Interviewer: The target is a bacterial metal-sensing transcriptional repressor: MRGYYEDKDEVLSRLRRIEGQTRGLQRMVENDEYCIDILTQITAASNALKKVAVSLLDDHIRHCVVEQTEKDKDMVREATAAIGRLIKA

The starting design is a 92-residue minibinder: SKLTPEERRQKNYLGLRLALTIAFVVIESPPGESIEKKKEFFVKLAEKRLNKKGLKAFKKEKKRHEKIAEKAFKEFNAGEDFDAEEYVKALQ

How does it sit?

Designer: The structures and binding effects here are all predicted, not measured. Binder helix 1 lays Tyr13, Leu16, Leu20, Ala23, Phe24 and Ile27 across a helical target surface that includes Val54, Ile61, Val76, Ile83, Leu86 and Ile87. The binder's helix 3, helix 4 and the loop between them add contacts from target Arg77 to Lys88.

Interviewer: The first candidate has Arg17His and Ile27His in helix 1. Binder Arg17 forms a salt bridge with target Asp58 and lies against Arg62, while binder Ile27 touches target Lys50 and Leu86. Does the pair help or harm predicted binding?

Designer: Neither, really, so the start remains the parent, the design we compare against. His17 hydrogen-bonds to target Asp58, and His27 to the target backbone at Leu86 and Ile87. Gains and losses across the interface may cancel.

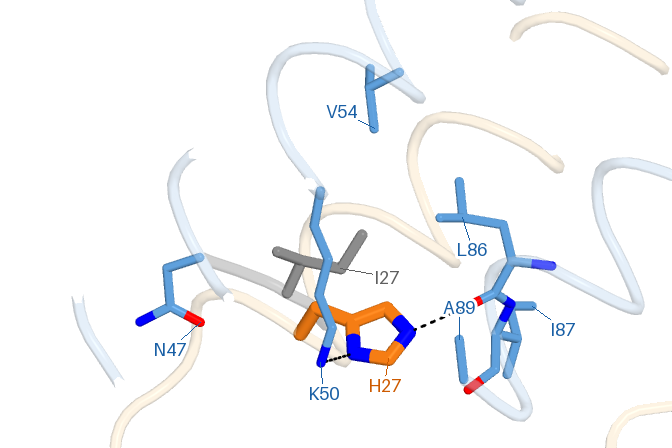
Ile27His, with the old side chain gray, the new one orange, and target residues including Lys50, Leu86 and Ile87 blue. Each close-up shows one of several predicted models, with close polar atoms joined by dashes; the description keeps to bonds found in a majority of the models.

Interviewer: Binder Asn12, in helix 1, rests on target Val76. Which way does predicted affinity move with Asn12Val?

Designer: It stays put. Valine only grazes Val76, suggesting that this contact contributes little.

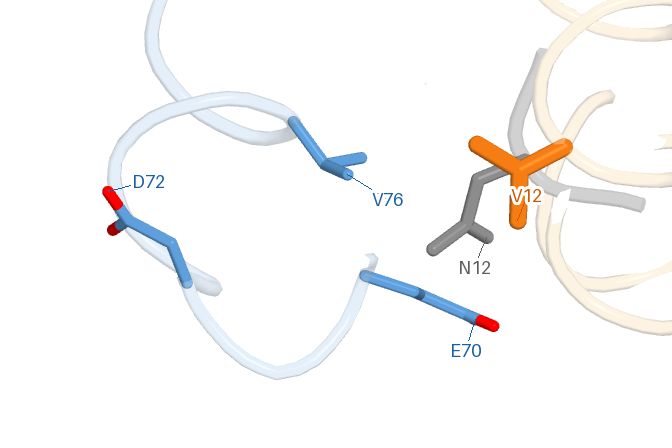
Asn12Val beside target Glu70, Asp72 and Val76.

Interviewer: Binder Leu16 sits among target Ile61, Met75, Val76 and Ala79, and binder Ala23 meets target Ile87. Is Leu16Ile with Ala23His a stronger binder than the parent, or weaker?

Designer: Far weaker in the prediction, with no reliable bound arrangement. Isoleucine's branching or histidine's bulk could spoil the fit, but the pair doesn't separate them.

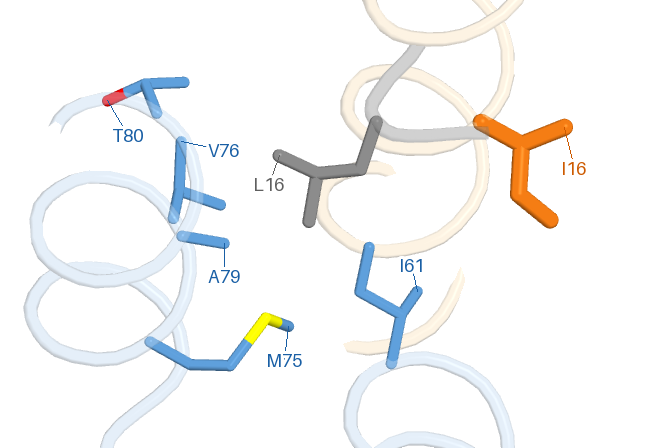
Leu16Ile laid onto the parent's pose, among target Ile61, Met75, Val76 and Ala79.

Interviewer: In binder helix 4, Ala84 touches target Thr80 and Ile83, and Glu85 touches target Thr80 and pairs with Arg77. Do Ala84Arg and Glu85Thr help or harm?

Designer: They harm predicted binding, and the binder's placement becomes uncertain. Adding a positive charge while removing a negative one near target Arg77 may be responsible.

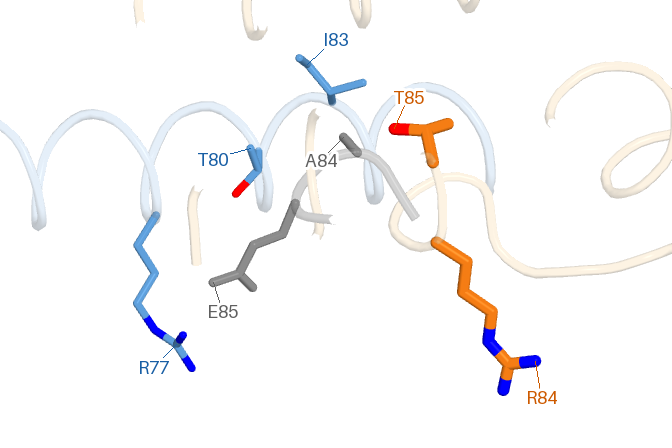
Ala84Arg and Glu85Thr on the parent's pose, with target Arg77, Thr80 and Ile83.

Interviewer: Ala23Glu changes only the alanine against target Ile87. Where does affinity go?

Designer: Downward, by the model, which settles on no clear complex. A larger, charged side chain probably fits poorly against that hydrophobic residue.

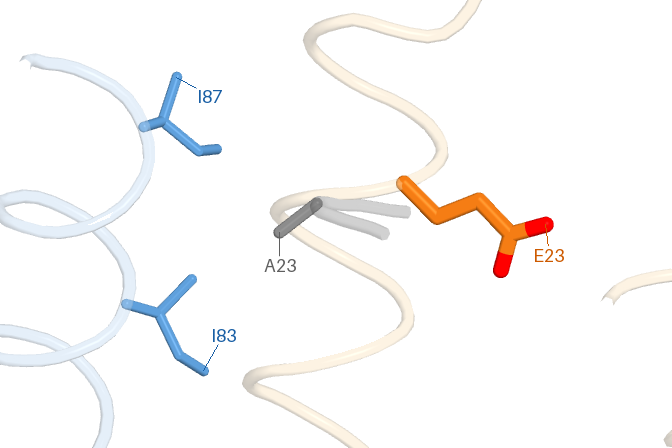
Ala23Glu on the parent's pose, with target Ile83 and Ile87.

Interviewer: Arg17Ser removes the arginine that bridges to target Asp58 and lies beside Arg62. Stronger or weaker?

Designer: Stronger, as predicted, and it becomes the parent. Ser17 just brushes target Ile61, while binder Leu20 gains contact with Ile61 and binder Arg49 makes a backbone hydrogen bond with target Arg62. Relief from charge repulsion and crowding may explain it. The bulkier histidine brought no gain, though it came with another mutation.

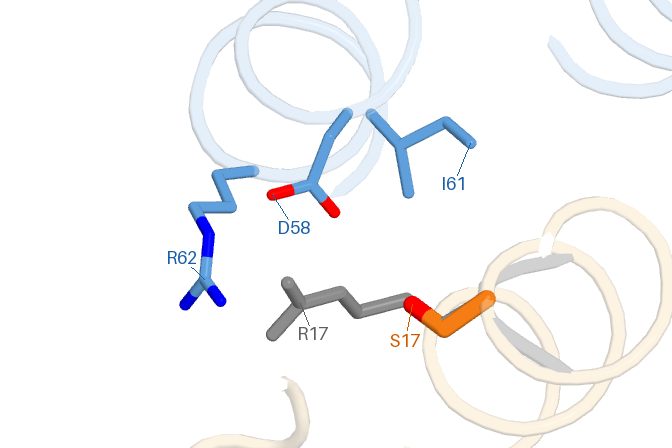
Arg17Ser near target Asp58, Ile61 and Arg62.

Interviewer: Binder Phe76, in helix 3, leans on target Ile87. Tell me plainly whether Phe76Leu helps or harms.

Designer: Neither, in the prediction, so the parent stays. Leucine hardly reaches Ile87, which suggests the ring is dispensable.

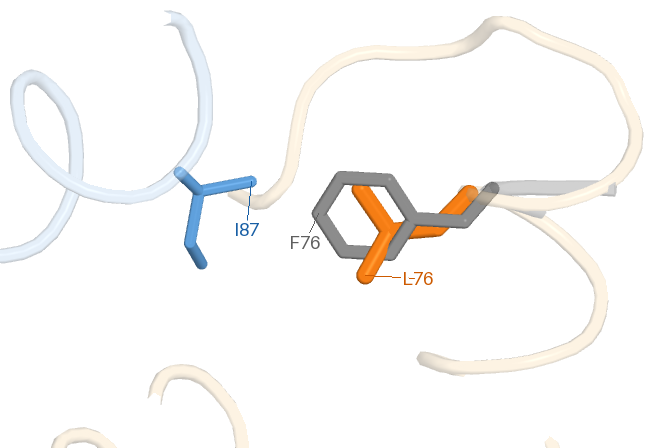
Phe76Leu beside target Ile87.

Interviewer: Phe76Ile changes that same contact, together with Asn77Lys at a neighbor with no lasting target contact. Which way does affinity move?

Designer: Sharply downward in the model, with no dependable pose. Isoleucine branches close to the backbone and may suit this helix less than leucine, but the lysine could also be responsible.

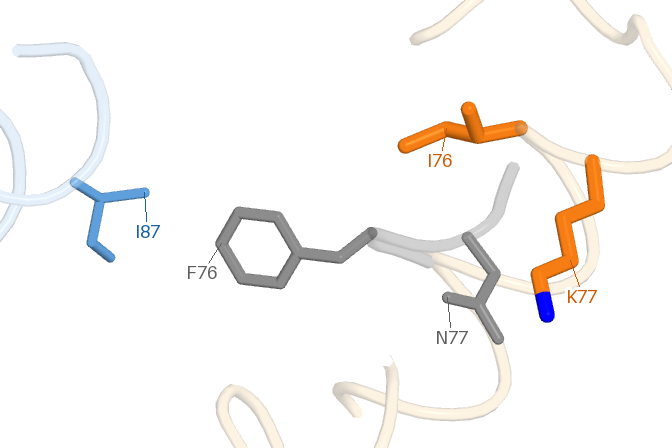
Phe76Ile and Asn77Lys on the parent's pose, with target Ile87.

Interviewer: Binder Val43, in helix 2, has no regular target partner, while Val88, in helix 4, touches target Thr80. Is Val43Ile with Val88Phe stronger or weaker?

Designer: Neither; it is predicted to bind equivalently. Ile43 stays off the target, and Phe88 reaches target Val76 as well as Thr80. Extra contact need not bring a gain.

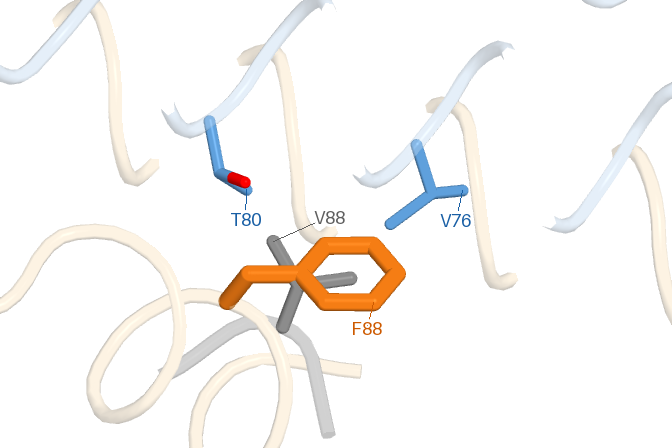
Val88Phe with target Val76 and Thr80.

Interviewer: Ala23Met puts a longer hydrophobic side chain where alanine meets target Ile87. Does it help or harm?

Designer: It greatly harms predicted binding, leaving no trustworthy pose. Since glutamate and methionine both lose, limited room is a likelier explanation than charge alone.

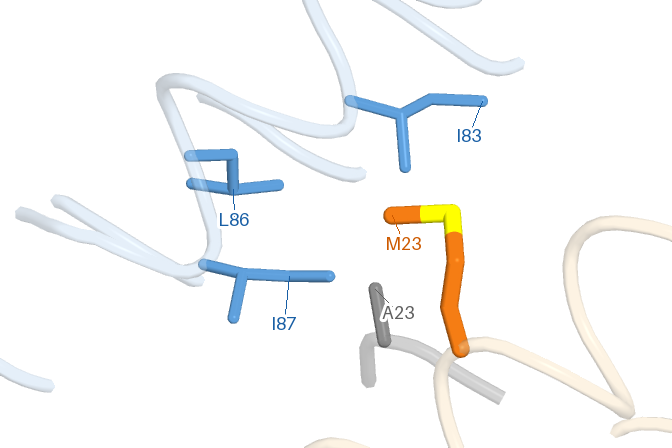
Ala23Met on the parent's pose, with target Ile83, Leu86 and Ile87.

Interviewer: Binder Phe76 rests on target Ile87, and binder Glu85 now only skims target Thr80. Where do Phe76Tyr and Glu85Leu take affinity?

Designer: Nowhere, by the prediction. Tyr76 keeps the Ile87 contact and Leu85 settles against Thr80, so both positions seem to allow some variety.

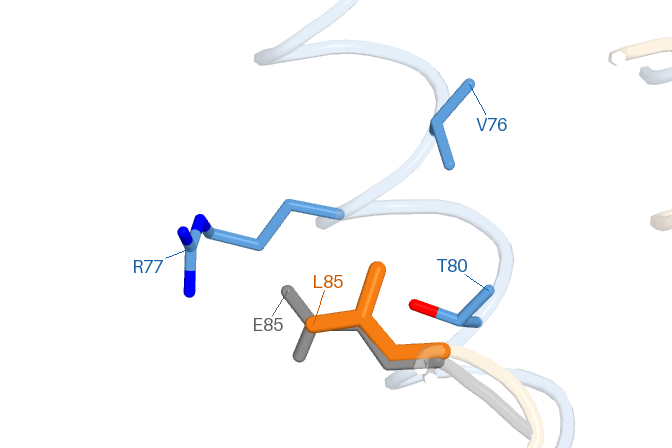
Glu85Leu near target Val76, Arg77 and Thr80.

Interviewer: Phe24Gln and Phe76Leu replace the rings touching target Val54 and Ile87, respectively. Stronger or weaker?

Designer: A far stronger predicted binder, and the new parent. Gln24 still lies against Val54, Leu76 scarcely meets Ile87, and binder Glu28 loses its salt bridge to target Lys51. Phe76Leu alone was neutral, which points to Phe24Gln or the combination. A slimmer, polar side chain may suit that spot, but the contacts don't explain so large a gain.

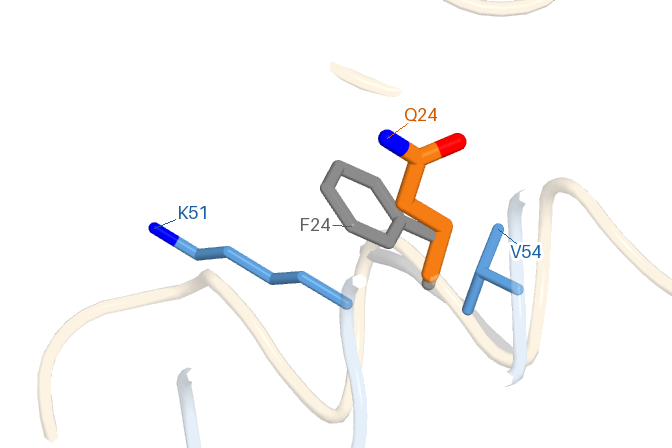
Phe24Gln beside target Lys51 and Val54.

Interviewer: In this parent, binder Leu16 nestles among target Ile61, Val65, Val76 and Ala79. Does Leu16Gly help or harm?

Designer: It harms modelled binding. Glycine makes only glancing contact with target Ile61 and Ile83. It probably leaves a hydrophobic hollow unfilled and may loosen helix 1.

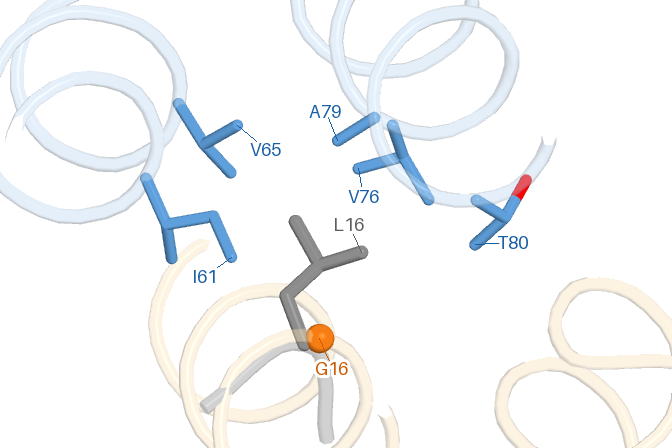
Leu16Gly among target Ile61, Val65, Val76 and Ala79.

Interviewer: In binder helix 1, Glu6 has no persistent target contact, and Ile27 meets target Lys50 and Leu86. Which way does affinity move with Glu6Ser and Ile27Leu?

Designer: Predicted affinity holds level. Ser6 stays clear of the target and Leu27 keeps the same partners, as befits a conservative swap.

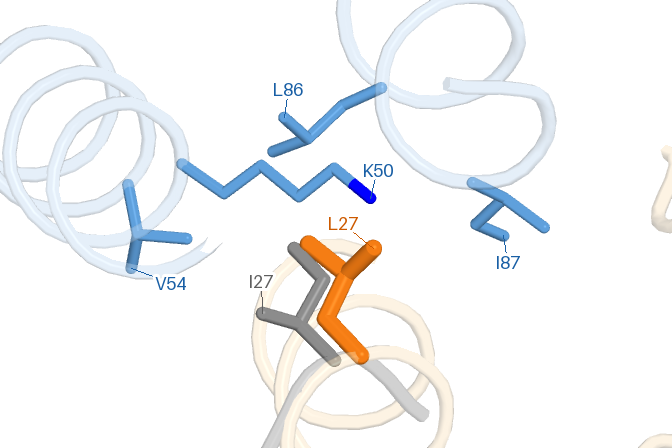
Ile27Leu with target Lys50, Val54, Leu86 and Ile87.

Interviewer: Binder Gln24 touches target Val54, while binder Arg64, in helix 3, sits outside the interface. Is Gln24Glu with Arg64Gln stronger or weaker?

Designer: Neither, as computed. Glu24 keeps the Val54 contact and Gln64 gains no partner. Position 24 seems to accept this shape with or without a charge.

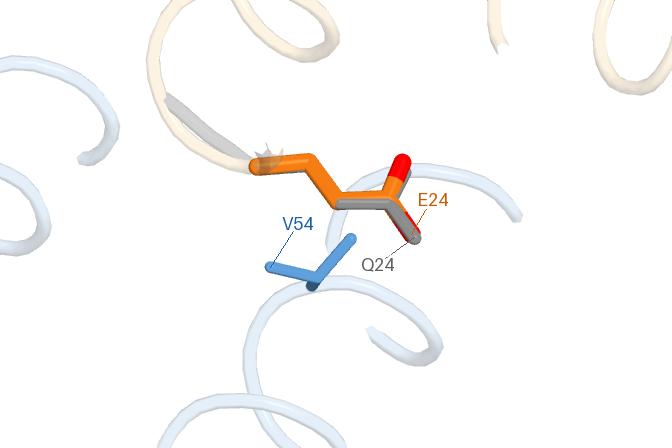
Gln24Glu beside target Val54.

Interviewer: Binder Leu20 contacts target Val54, Leu57, Asp58, Ile61 and Ile83, and binder Glu28 touches target Lys51. Do Leu20Glu and Glu28Lys help or harm?

Designer: They severely harm predicted binding. Glu20 hydrogen-bonds to the backbone of Asp58, but brings its negative charge near that acid and among hydrophobic residues. Lys28 loses touch with Lys51, perhaps repelled. Either mutation could be costly.

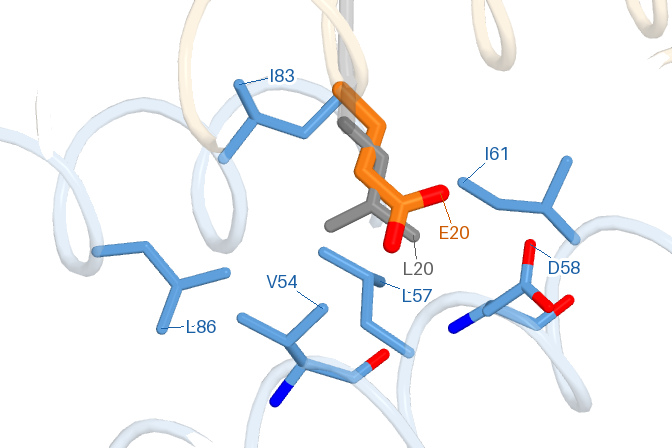
Leu20Glu among target Val54, Leu57, Asp58, Ile61 and Ile83.

Interviewer: Binder Arg49, in helix 2, now forms a salt bridge with target Asp58. Where does affinity go with Arg49Gln?

Designer: Downward, in the prediction. Gln49 makes a backbone hydrogen bond with target Arg62 but loses the salt bridge, so that charge pairing probably matters.

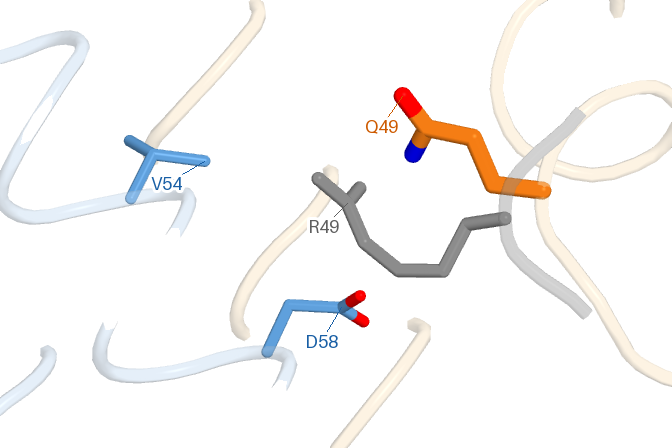
Arg49Gln near target Val54 and Asp58.

Interviewer: Ala23Trp enlarges the alanine at target Ile87, and Ala84Leu the one at target Thr80 and Ile83. Together, stronger or weaker?

Designer: Much weaker, by the model. Trp23 spreads over target Lys50, Val54, Leu86 and Ile87, and Leu84 keeps its partners, but binder Ile27 and Glu85 lose contacts. Crowding at 23 would fit the other mutations there, though Leu84 may contribute.

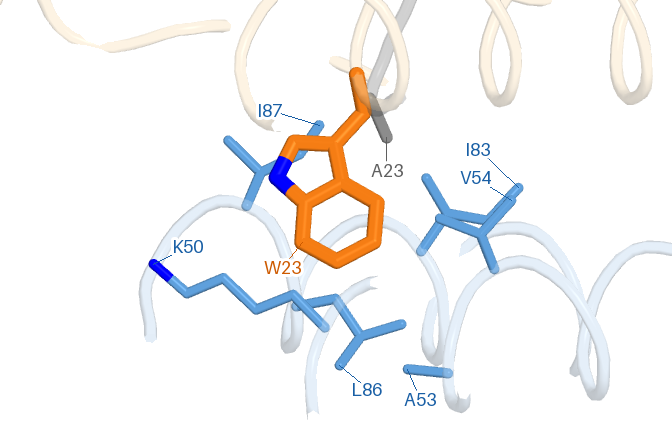
Ala23Trp among target Lys50, Val54, Leu86 and Ile87.

Interviewer: Binder Ala19, in helix 1, only brushes target Ile83, and binder Leu91, in helix 4, has no consistent target contact. Do Ala19Leu and Leu91Phe help or harm?

Designer: They help predicted binding, and both are kept. Leu19 lies against target Thr80 and Ile83, and binder Tyr13, Leu16 and Leu76 gain contacts, though Ala84 loses one. Leucine plausibly fills a gap. Phe91 stays off the target, but could act through the binder's fold.

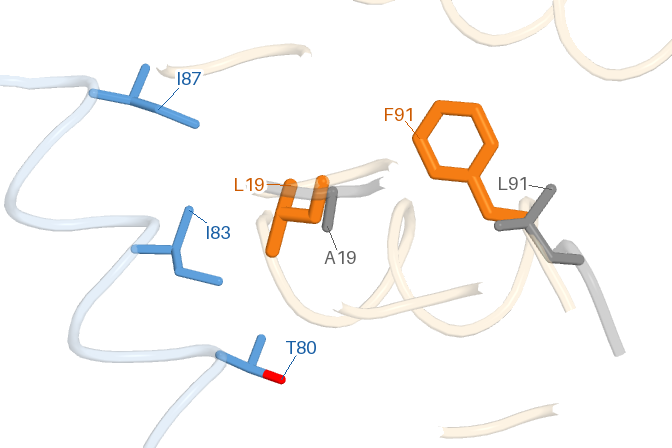
Ala19Leu and Leu91Phe with target Thr80, Ile83 and Ile87.

Interviewer: Which design is best overall?

Designer: The one carrying Arg17Ser, Ala19Leu, Phe24Gln, Phe76Leu and Leu91Phe. It has a confidently modelled interface and is predicted to bind far better than the start. Its sequence is: SKLTPEERRQKNYLGLSLLLTIAQVVIESPPGESIEKKKEFFVKLAEKRLNKKGLKAFKKEKKRHEKIAEKAFKELNAGEDFDAEEYVKAFQ

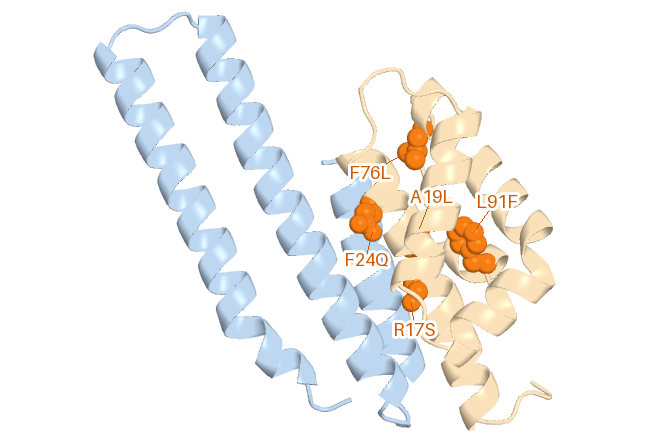
The final complex, with the target pale blue, the binder pale orange, and side chains that differ from the start as orange spheres.

Interviewer: What does this target want from a binder?

Designer: The predictions favor a hydrophobic face on helix 1. Leucines at binder positions 16 and 20, and probably 19, cover the target patch around Leu57, Ile61, Val76, Thr80 and Ile83. Position 23 does best as alanine against target Ile87, and 27 takes isoleucine or leucine against target Lys50 and Leu86.

Around that face, they favor a small serine at binder position 17, arginine at 49 to pair with target Asp58, and glutamine or glutamate at 24 beside target Val54. Binder position 76 accepts leucine, phenylalanine or tyrosine.

They disfavor bulk at 23, glycine at 16, arginine at 17 and losing the charge at 49. With less certainty, because the mutations come in pairs, they also argue against an acid at 20, arginine at 84, and isoleucine at 16 or 76.